# Designing a minibinder for uroporphyrin-III C-methyltransferase

A tryptophan flanked by leucines is the only aromatic residue in this binding site on uroporphyrin-III C-methyltransferase from Candidatus Micrarchaeota. The site also takes in leucine-rich helices and loops bearing polar side chains. Every structure and binding outcome here comes from prediction, not measurement.

Target sequence: MLNLAAGMRNPRRLLQKLKNIASNRIKNRMIKIKRVYDKVDIHDGLRILVDRLWPRGIRRSSQNIDLWLKDVAPSTELRKWFMHQPGRWESFKKKYEAELKDSKALAKLVDIALTTDTITMLYSTKDMEHNNALVLLKVLNRRVAAARRRNSNKIKR

Starting binder, 65 residues: MTREYRSMSSAERSLLYLYGAVRAGRSEEAVEAMADRFYELNERITREELEEIKALVRIAIRARQ

Backbone model:
């Protein structure tokens, strides 16, 4: 059993346990997207909430959400501009992509994705058409692929 | 494997992910910066736990050879 306090007393034993757990994990290097209310899967890896608001019905102490990166969600201003006007969706996507271009929060998410095997972005909406998490997934995949190409060329050179 | 994962605290799960970065050959600086980021993004990790995670990361890096 992994135990941080016991590990501080016996680091060698903790490191062996970490090695055993890590060797049994599936290494898919995926970026997944999932409703926060869907069943937790051990293969989800890091579970990262990308909504600005905390999901209803989930305690803040929940162990089912590893990281809350709320600043990567659309700005409050953009969300309010879009709200109740579904004809604005195409413009919303372009505006959200523009917000992401220089986003420090997106840069953090890219770095996390490059550093870990699998991450799962979590969202709460049931709306599969007007889902800003799908826009984020597209942008993130693009950024991670670009970063991996740069790293591959650096190694080759 | 599943039982150990479900029993882990937020700090312990963070250490597991950071250990993955250590195994991938990331520098001490990069892994410690990621630990700081996990602390920023996960309110369940205490400052004391963050310092313990960093100490264990340093030990894991030395053991990597």
């Amino acid at each position: 059993m992994l135990n941080l306090a016991a590990g501080m007393r016996n680091p060698r034993r903790l490191l062996q346990k970490l090695k055993n757990i890590a060797s049994n994990r599936i290494k898919n290097r995926m970026i997944k997207i999932k409703r926060v209310y869907d069943k937790v899967d051990i293969h989800d890896g890091l579970r990262i909430l990308v909504d600005r608001l905390w999901p209803r019905g989930i305690r803040r102490s929940s162990q089912n959400i590893d990281l809350w990166l709320k600043d990567v969600a659309p700005s409050t201003e953009l969300r309010k501009w879009f709200m109740h006007q579904p004809g604005r969706w195409e413009s919303f996507k372009k505006k959200y992509e523009a917000e992401l271009k220089d986003s420090k929060a997106l840069a953090k998410l890219v770095d996390i994705a490059l550093t870990t095997d699998t991450i799962t972005m979590l969202y709460s909406t049931k709306d599969m058409e007007h889902n800003n998490a799908l826009v984020l997934l597209k942008v993130l995949n693009r950024r991670v692929a670009a970063a991996r190409r740069r790293n591959s060329n650096k190694i080759k050179r | 494997m599943t039982r150990e994962y479900r029993s882990m605290s937020s700090a312990e799960r963070s250490l597991l992910y950071l250990y993955g970065a250590v195994r991938a050959g990331r520098s001490e600086e990069a892994v410690e910066a990621m630990a700081d980021r996990f602390y920023e993004l996960n309110e369940r990790i205490t400052r004391e736990e963050l310092e313990e995670i960093k100490a264990l990361v340093r030990i894991a890096i030395r053991a990597r050879q």

Each variant is made from the best design so far and compared with it. Target residues are labelled as such, and all others are the binder's.

## Variant 1: S10→Q/E40→W

Q: Is S10→Q/E40→W likely to gain or lose affinity?

A: It is predicted to lose a great deal. S10, in helix 2, hydrogen-bonds to target Q63, and E40, in helix 3, forms a salt bridge with target K108. The variant cannot be placed reliably on the target. Glutamine may be too long and tryptophan lacks the charge, so either could be responsible.

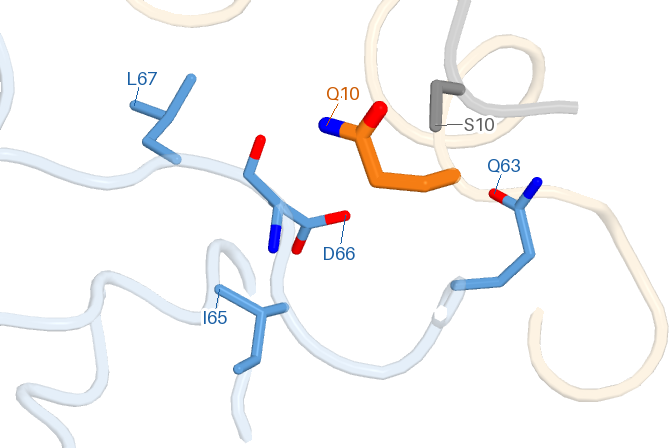
S10→Q overlaid on the earlier pose, with the old side chain gray, the new one orange, and target Q63, I65, D66 and L67 blue. Here and below, any dashes link polar atoms that lie close in one sampled model; some don't hold up in repeat predictions, and the text doesn't count them.

## Variant 2: R44→W/A55→V

Q: Does R44→W/A55→V improve binding, or is it a liability?

A: It is a major predicted liability. Loop residue R44 lies against target S61 and hydrogen-bonds to the backbone of target S62 and I65, while A55, in helix 4, touches target M8. No dependable pose emerges afterward. Tryptophan probably cannot reproduce arginine's bonds, though valine might also crowd its neighbour.

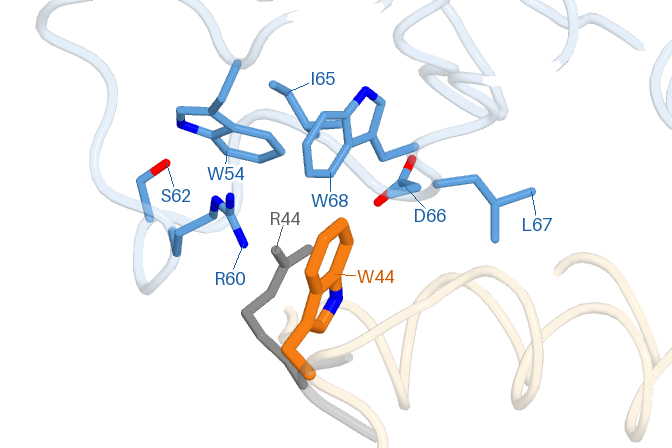
R44→W with target R60, S62, I65 and W68.

## Variant 3: E12→I

Q: A colleague thinks E12→I weakens binding. Is that true?

A: Yes, predicted binding is far weaker. E12, in helix 2, rests against target L2 and hydrogen-bonds to the backbone of target L4. Isoleucine's side chain cannot make that bond, which may explain why the variant finds no convincing position.

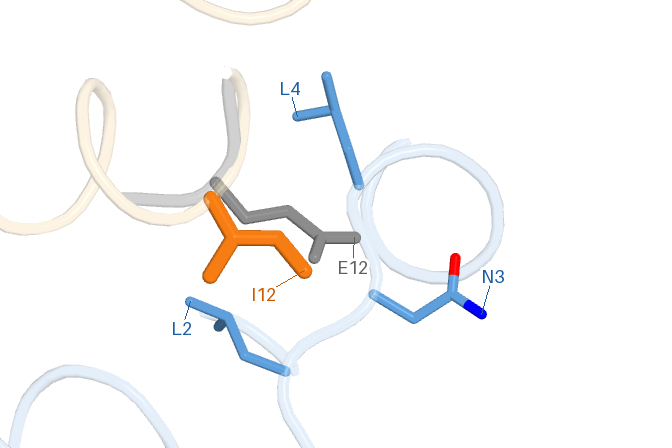
E12→I overlaid on the earlier pose, beside target L2, N3 and L4.

## Variant 4: R26→A/E43→Q

Q: Should R26→A/E43→Q gain or lose affinity?

A: A large loss is expected. Both positions lie in loops, where R26 hydrogen-bonds to the backbone of target L114 and E43 pairs with target R60. Alanine removes the donor and glutamine the charge, but the variant's placement is uncertain and the effects cannot be separated.

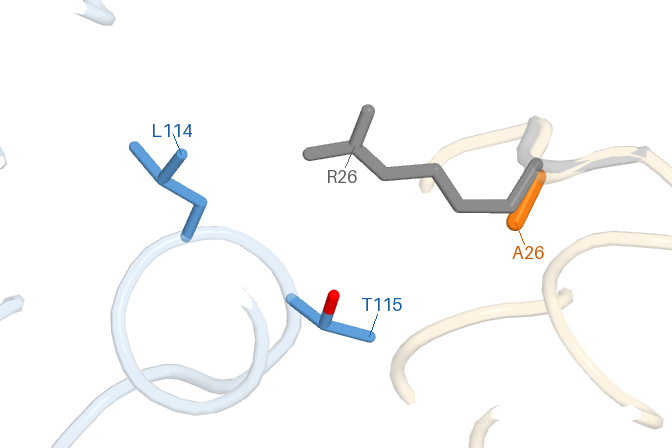
R26→A overlaid on the earlier pose, near target L114 and T115.

## Variant 5: M8→V/R44→V

Q: Is M8→V/R44→V an improvement or a liability?

A: It is modelled as a severe liability. Loop residue M8 touches target L2, and R44 grips the backbone of target S62 and I65. Valine is shorter than either and has no side-chain donor. Lost reach is a plausible cause, with no trustworthy pose to confirm it.

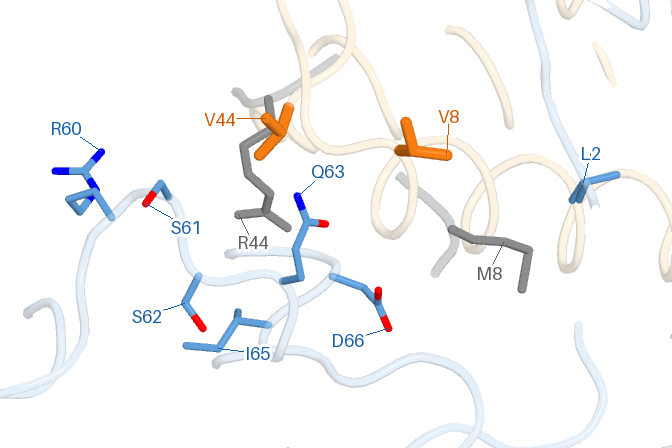
M8→V/R44→V overlaid on the earlier pose, with target L2, S61, S62 and I65.

## Variant 6: L56→M

Q: My colleague expects L56→M to bind more poorly. Do you agree?

A: No, it is predicted to bind more strongly, and the change is kept. L56, in helix 4, contacts target L4, M8, P11 and L14. Methionine trades target L4 for target L15, and its flexible chain may fit this nonpolar helix face better. Other contacts shift too: F38 reaches target I112, while R26 loses its bond to target L114.

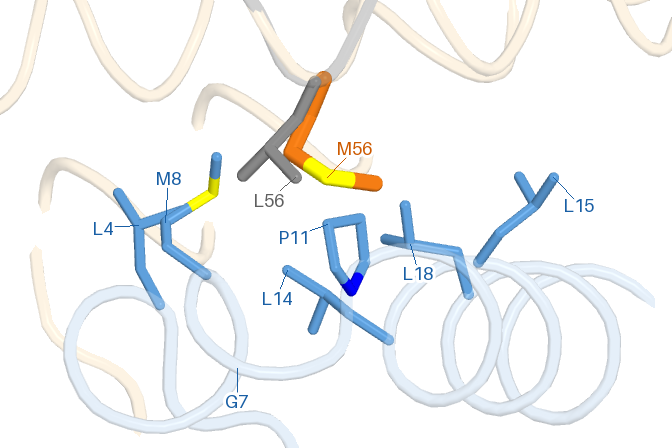
L56→M among target L4, M8, P11, L14 and L15.

## Variant 7: E12→I

Q: With M56 in place, is E12→I likely to gain or lose affinity?

A: The prediction is a loss. Isoleucine keeps glutamate's packing against target L2, N3 and L4 but drops the hydrogen bond to the backbone of target L4. Packing alone seems insufficient here.

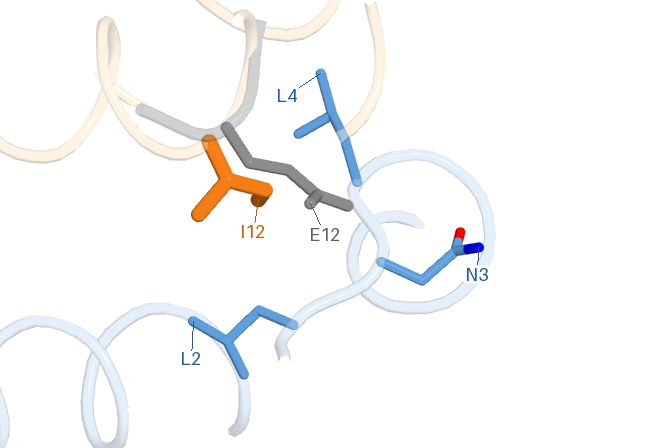
E12→I by target L2, N3 and L4, with the old binder overlaid on the new pose.

## Variant 8: R26→H/M34→L

Q: Does R26→H/M34→L help binding or hinder it?

A: It helps predicted binding, and both changes carry forward. R26, by now salt-bridged to target D111, becomes a histidine resting on target T115. In helix 3, M34 touches target D111 and T115, whereas leucine meets target I112, T115 and T116. Snugger nonpolar packing may outweigh the lost charge pair, but neither change can be credited alone.

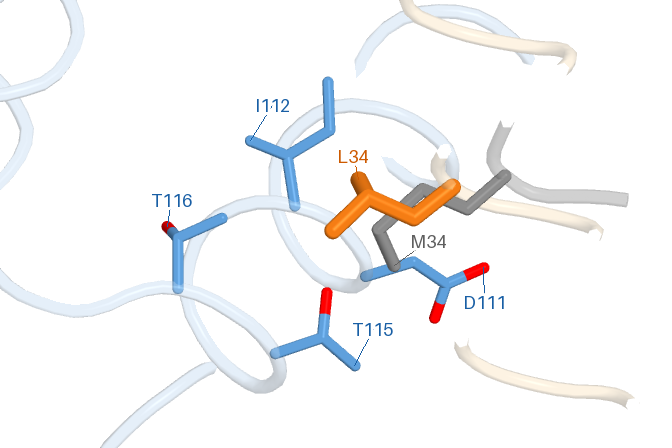
M34→L with target D111, I112, T115 and T116.

## Variant 9: R23→Q/R37→K

Q: Does R23→Q/R37→K bind more poorly, as my colleague suspects?

A: No, modelled binding is stronger, making this the best design so far. R23, in helix 2, touches target A22 and bonds to its backbone, while glutamine makes no lasting contact. R37, in helix 3, lies against target I112 and close to the like charge of target K108. Lysine keeps that packing and adds a salt bridge to target D111. That looks favorable, but the pair cannot show which change matters.

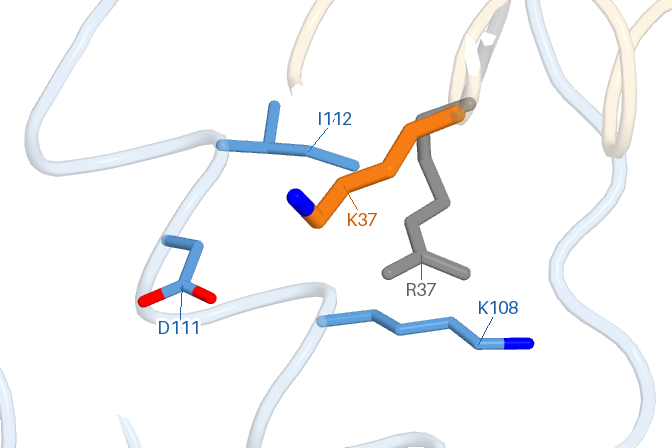
R37→K with target K108, D111 and I112.

## Variant 10: L41→P

Q: Would L41→P raise or lower affinity?

A: Computed affinity falls sharply. L41, in helix 3, nestles against target L67 and L69, and its backbone hydrogen-bonds to that of target W68, the site's tryptophan. The variant has no reliable pose. Proline lacks a backbone NH and distorts helices, so it probably disrupts this arrangement.

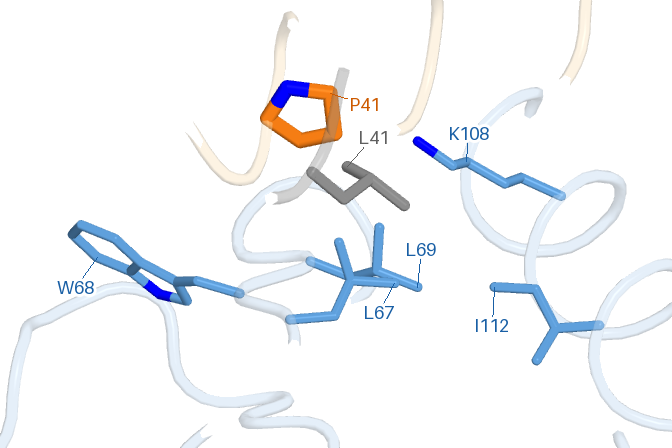
L41→P with target L67, W68 and L69.

## Variant 11: E12→I

Q: In the present design, is E12→I an asset or a liability?

A: It is a large predicted liability. Glutamate still bonds to the backbone of target L4, and with isoleucine the binder cannot be positioned confidently. The bond may help secure the target's N-terminal loop.

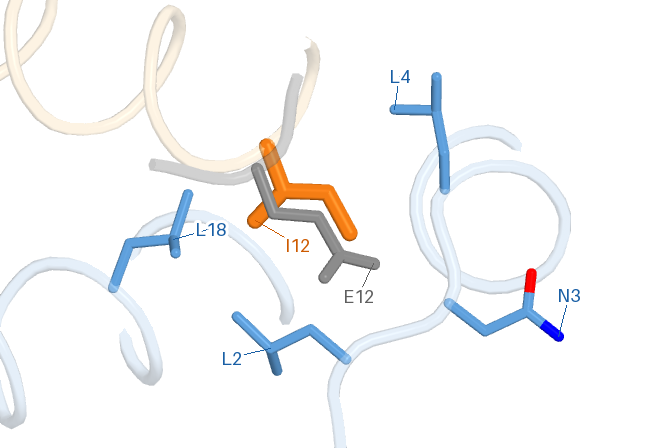
E12→I with target L2, N3, L4 and L18.

## Variant 12: Q23→R

Q: My colleague says Q23→R binds more poorly. Is that so?

A: Yes, far more poorly in the prediction. Glutamine has no steady partner, while arginine regains its packing and backbone bond at target A22. Elsewhere, S10 loses its hydrogen bond to target Q63. These contacts hardly explain so large a drop, but the reversal shows that glutamine is preferred here.

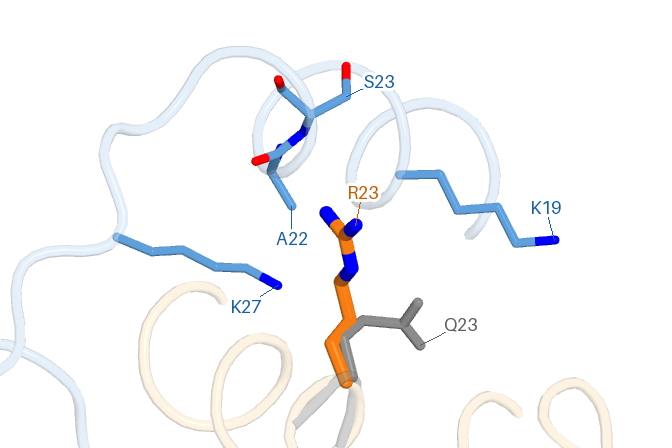
Q23→R with target K19, A22, S23 and K27.

## Variant 13: T2→V/E43→Q

Q: Is affinity likely to rise or fall with T2→V/E43→Q?

A: It is expected to fall. Loop residue T2 has no stable contact, and valine reaches target V40 and I42. Glutamine, however, gives up E43's salt bridge with target R60. That loss may outweigh the new packing, although E43→Q is not tested alone.

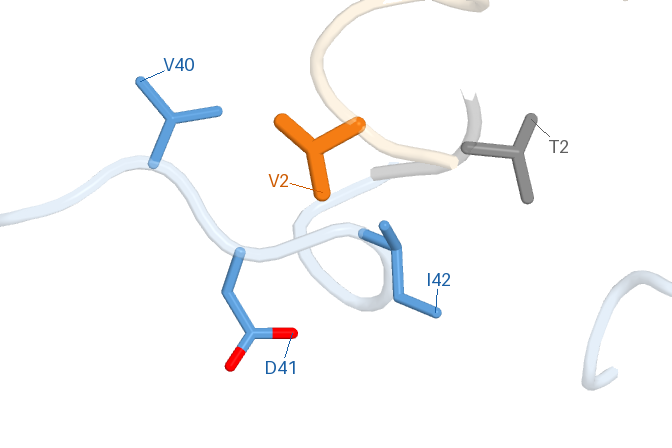
T2→V with target V40, D41 and I42.

## Variant 14: E12→I/K37→R

Q: Does E12→I/K37→R improve binding, or is it a liability?

A: It is a predicted liability. Isoleucine adds contact with target L14 but forfeits the bond to target L4. Arginine loses the salt bridge to target D111 and brings its charge near target K108. Yet the drop is milder than with E12→I alone in this design, so arginine cannot be assumed harmful.

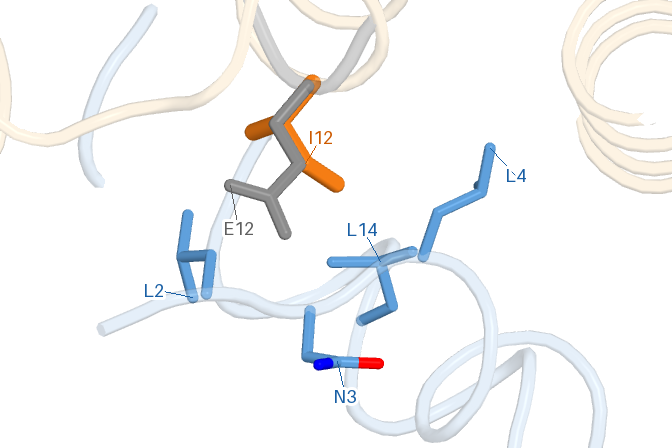
E12→I with target L2, N3, L4 and L14.

## Variant 15: Y19→D

Q: Is my colleague justified in expecting weaker binding from Y19→D?

A: Yes, computed binding is much weaker. Y19, in helix 2, spreads across target L15, L18, K19 and A22, while aspartate reaches only target L15. A short, charged side chain seems poorly suited to this largely nonpolar patch.

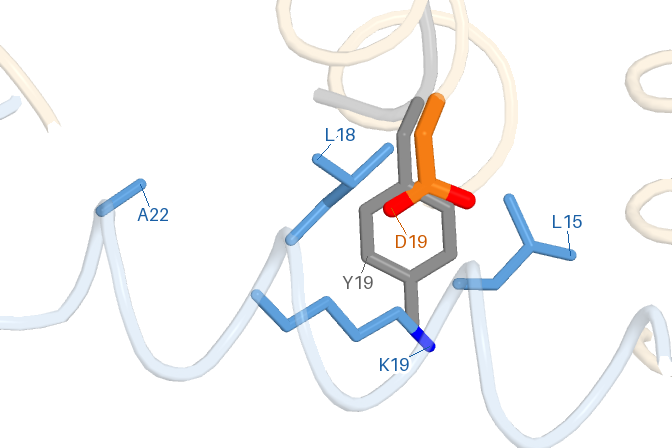
Y19→D with target L15, L18, K19 and A22.

## Variant 16: Y19→K

Q: Is Y19→K likely to gain or lose affinity?

A: A steep loss is predicted, and no credible pose remains. Lysine is longer than aspartate, but it lacks the ring that covers target L15 and L18, and target K19 may repel it.

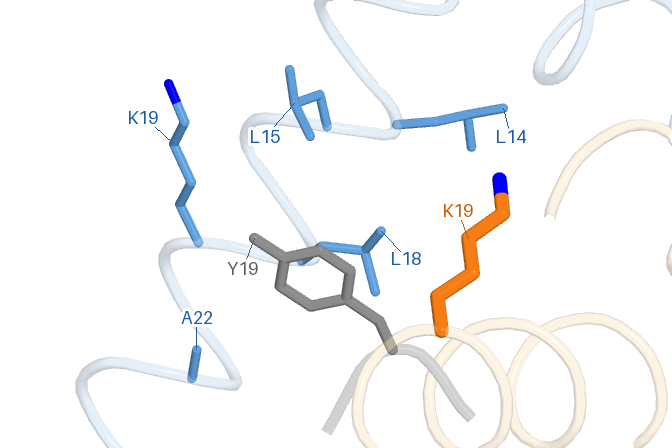
Y19→K with target L14, L15, L18, K19 and A22.

## Variant 17: R13→H/Y19→M

Q: Does R13→H/Y19→M help or hurt binding?

A: It hurts modelled binding greatly. R13, in helix 2, hydrogen-bonds to target Q63 and pairs with target D66, which the shorter, mostly neutral histidine is unlikely to match. Methionine is nonpolar but lacks tyrosine's broad face. The resulting pose is uncertain, and either change could be at fault.

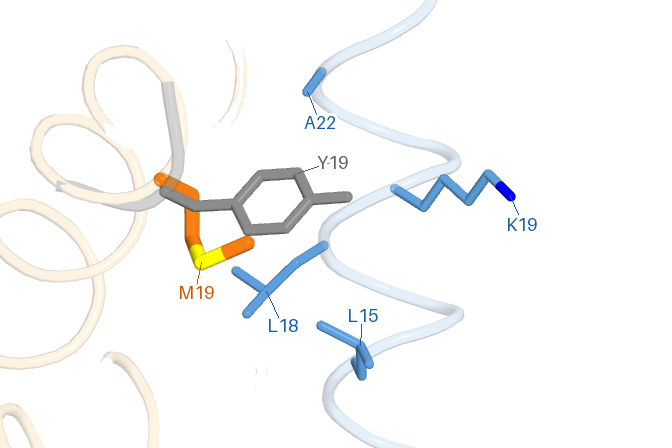
Y19→M overlaid on the earlier pose, with target L15, L18, K19 and A22.

## The final design

The overall best is variant 9, carrying R23→Q/R26→H/M34→L/R37→K/L56→M. It is predicted to bind far better than the starting design, with a confidently modelled interface.

Final sequence: MTREYRSMSSAERSLLYLYGAVQAGHSEEAVEALADKFYELNERITREELEEIKAMVRIAIRARQ

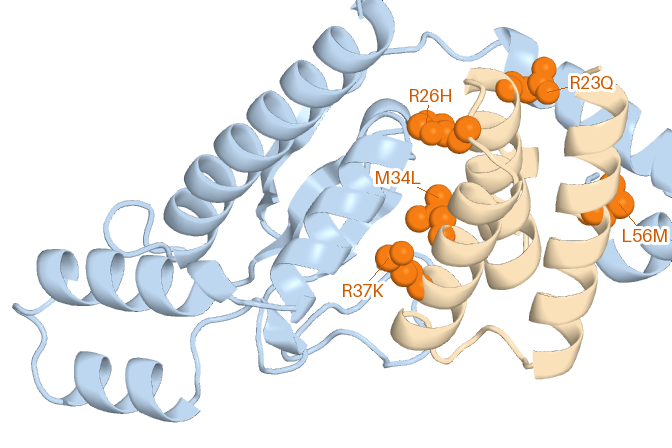
The final complex, with the target pale blue, the binder pale orange, and side chains that differ from the start as orange spheres.

## What this target wants

The predictions favor nonpolar coverage of the target's N-terminal helical region, with methionine at binder position 56 and tyrosine's broad ring at 19. They also favor leucine at 41, paired with the backbone of target W68, and histidine at 26 together with leucine at 34 near target T115.

Along the target's loops, they favor polar partners. The clearest case is glutamate at 12, accepting a hydrogen bond from target L4. Paired changes give more tentative support to small, polar S10, to long donors at R13 and R44, and to acidic E43 facing target R60. The same caution applies to E40 opposite target K108. K37 complements target D111, though its own benefit is unproven.

The changes to avoid are isoleucine at 12, aspartate or lysine at 19, proline at 41 and arginine at 23. At that last position glutamine gives better predicted binding without steadily touching the target, so an added contact is not always a gain.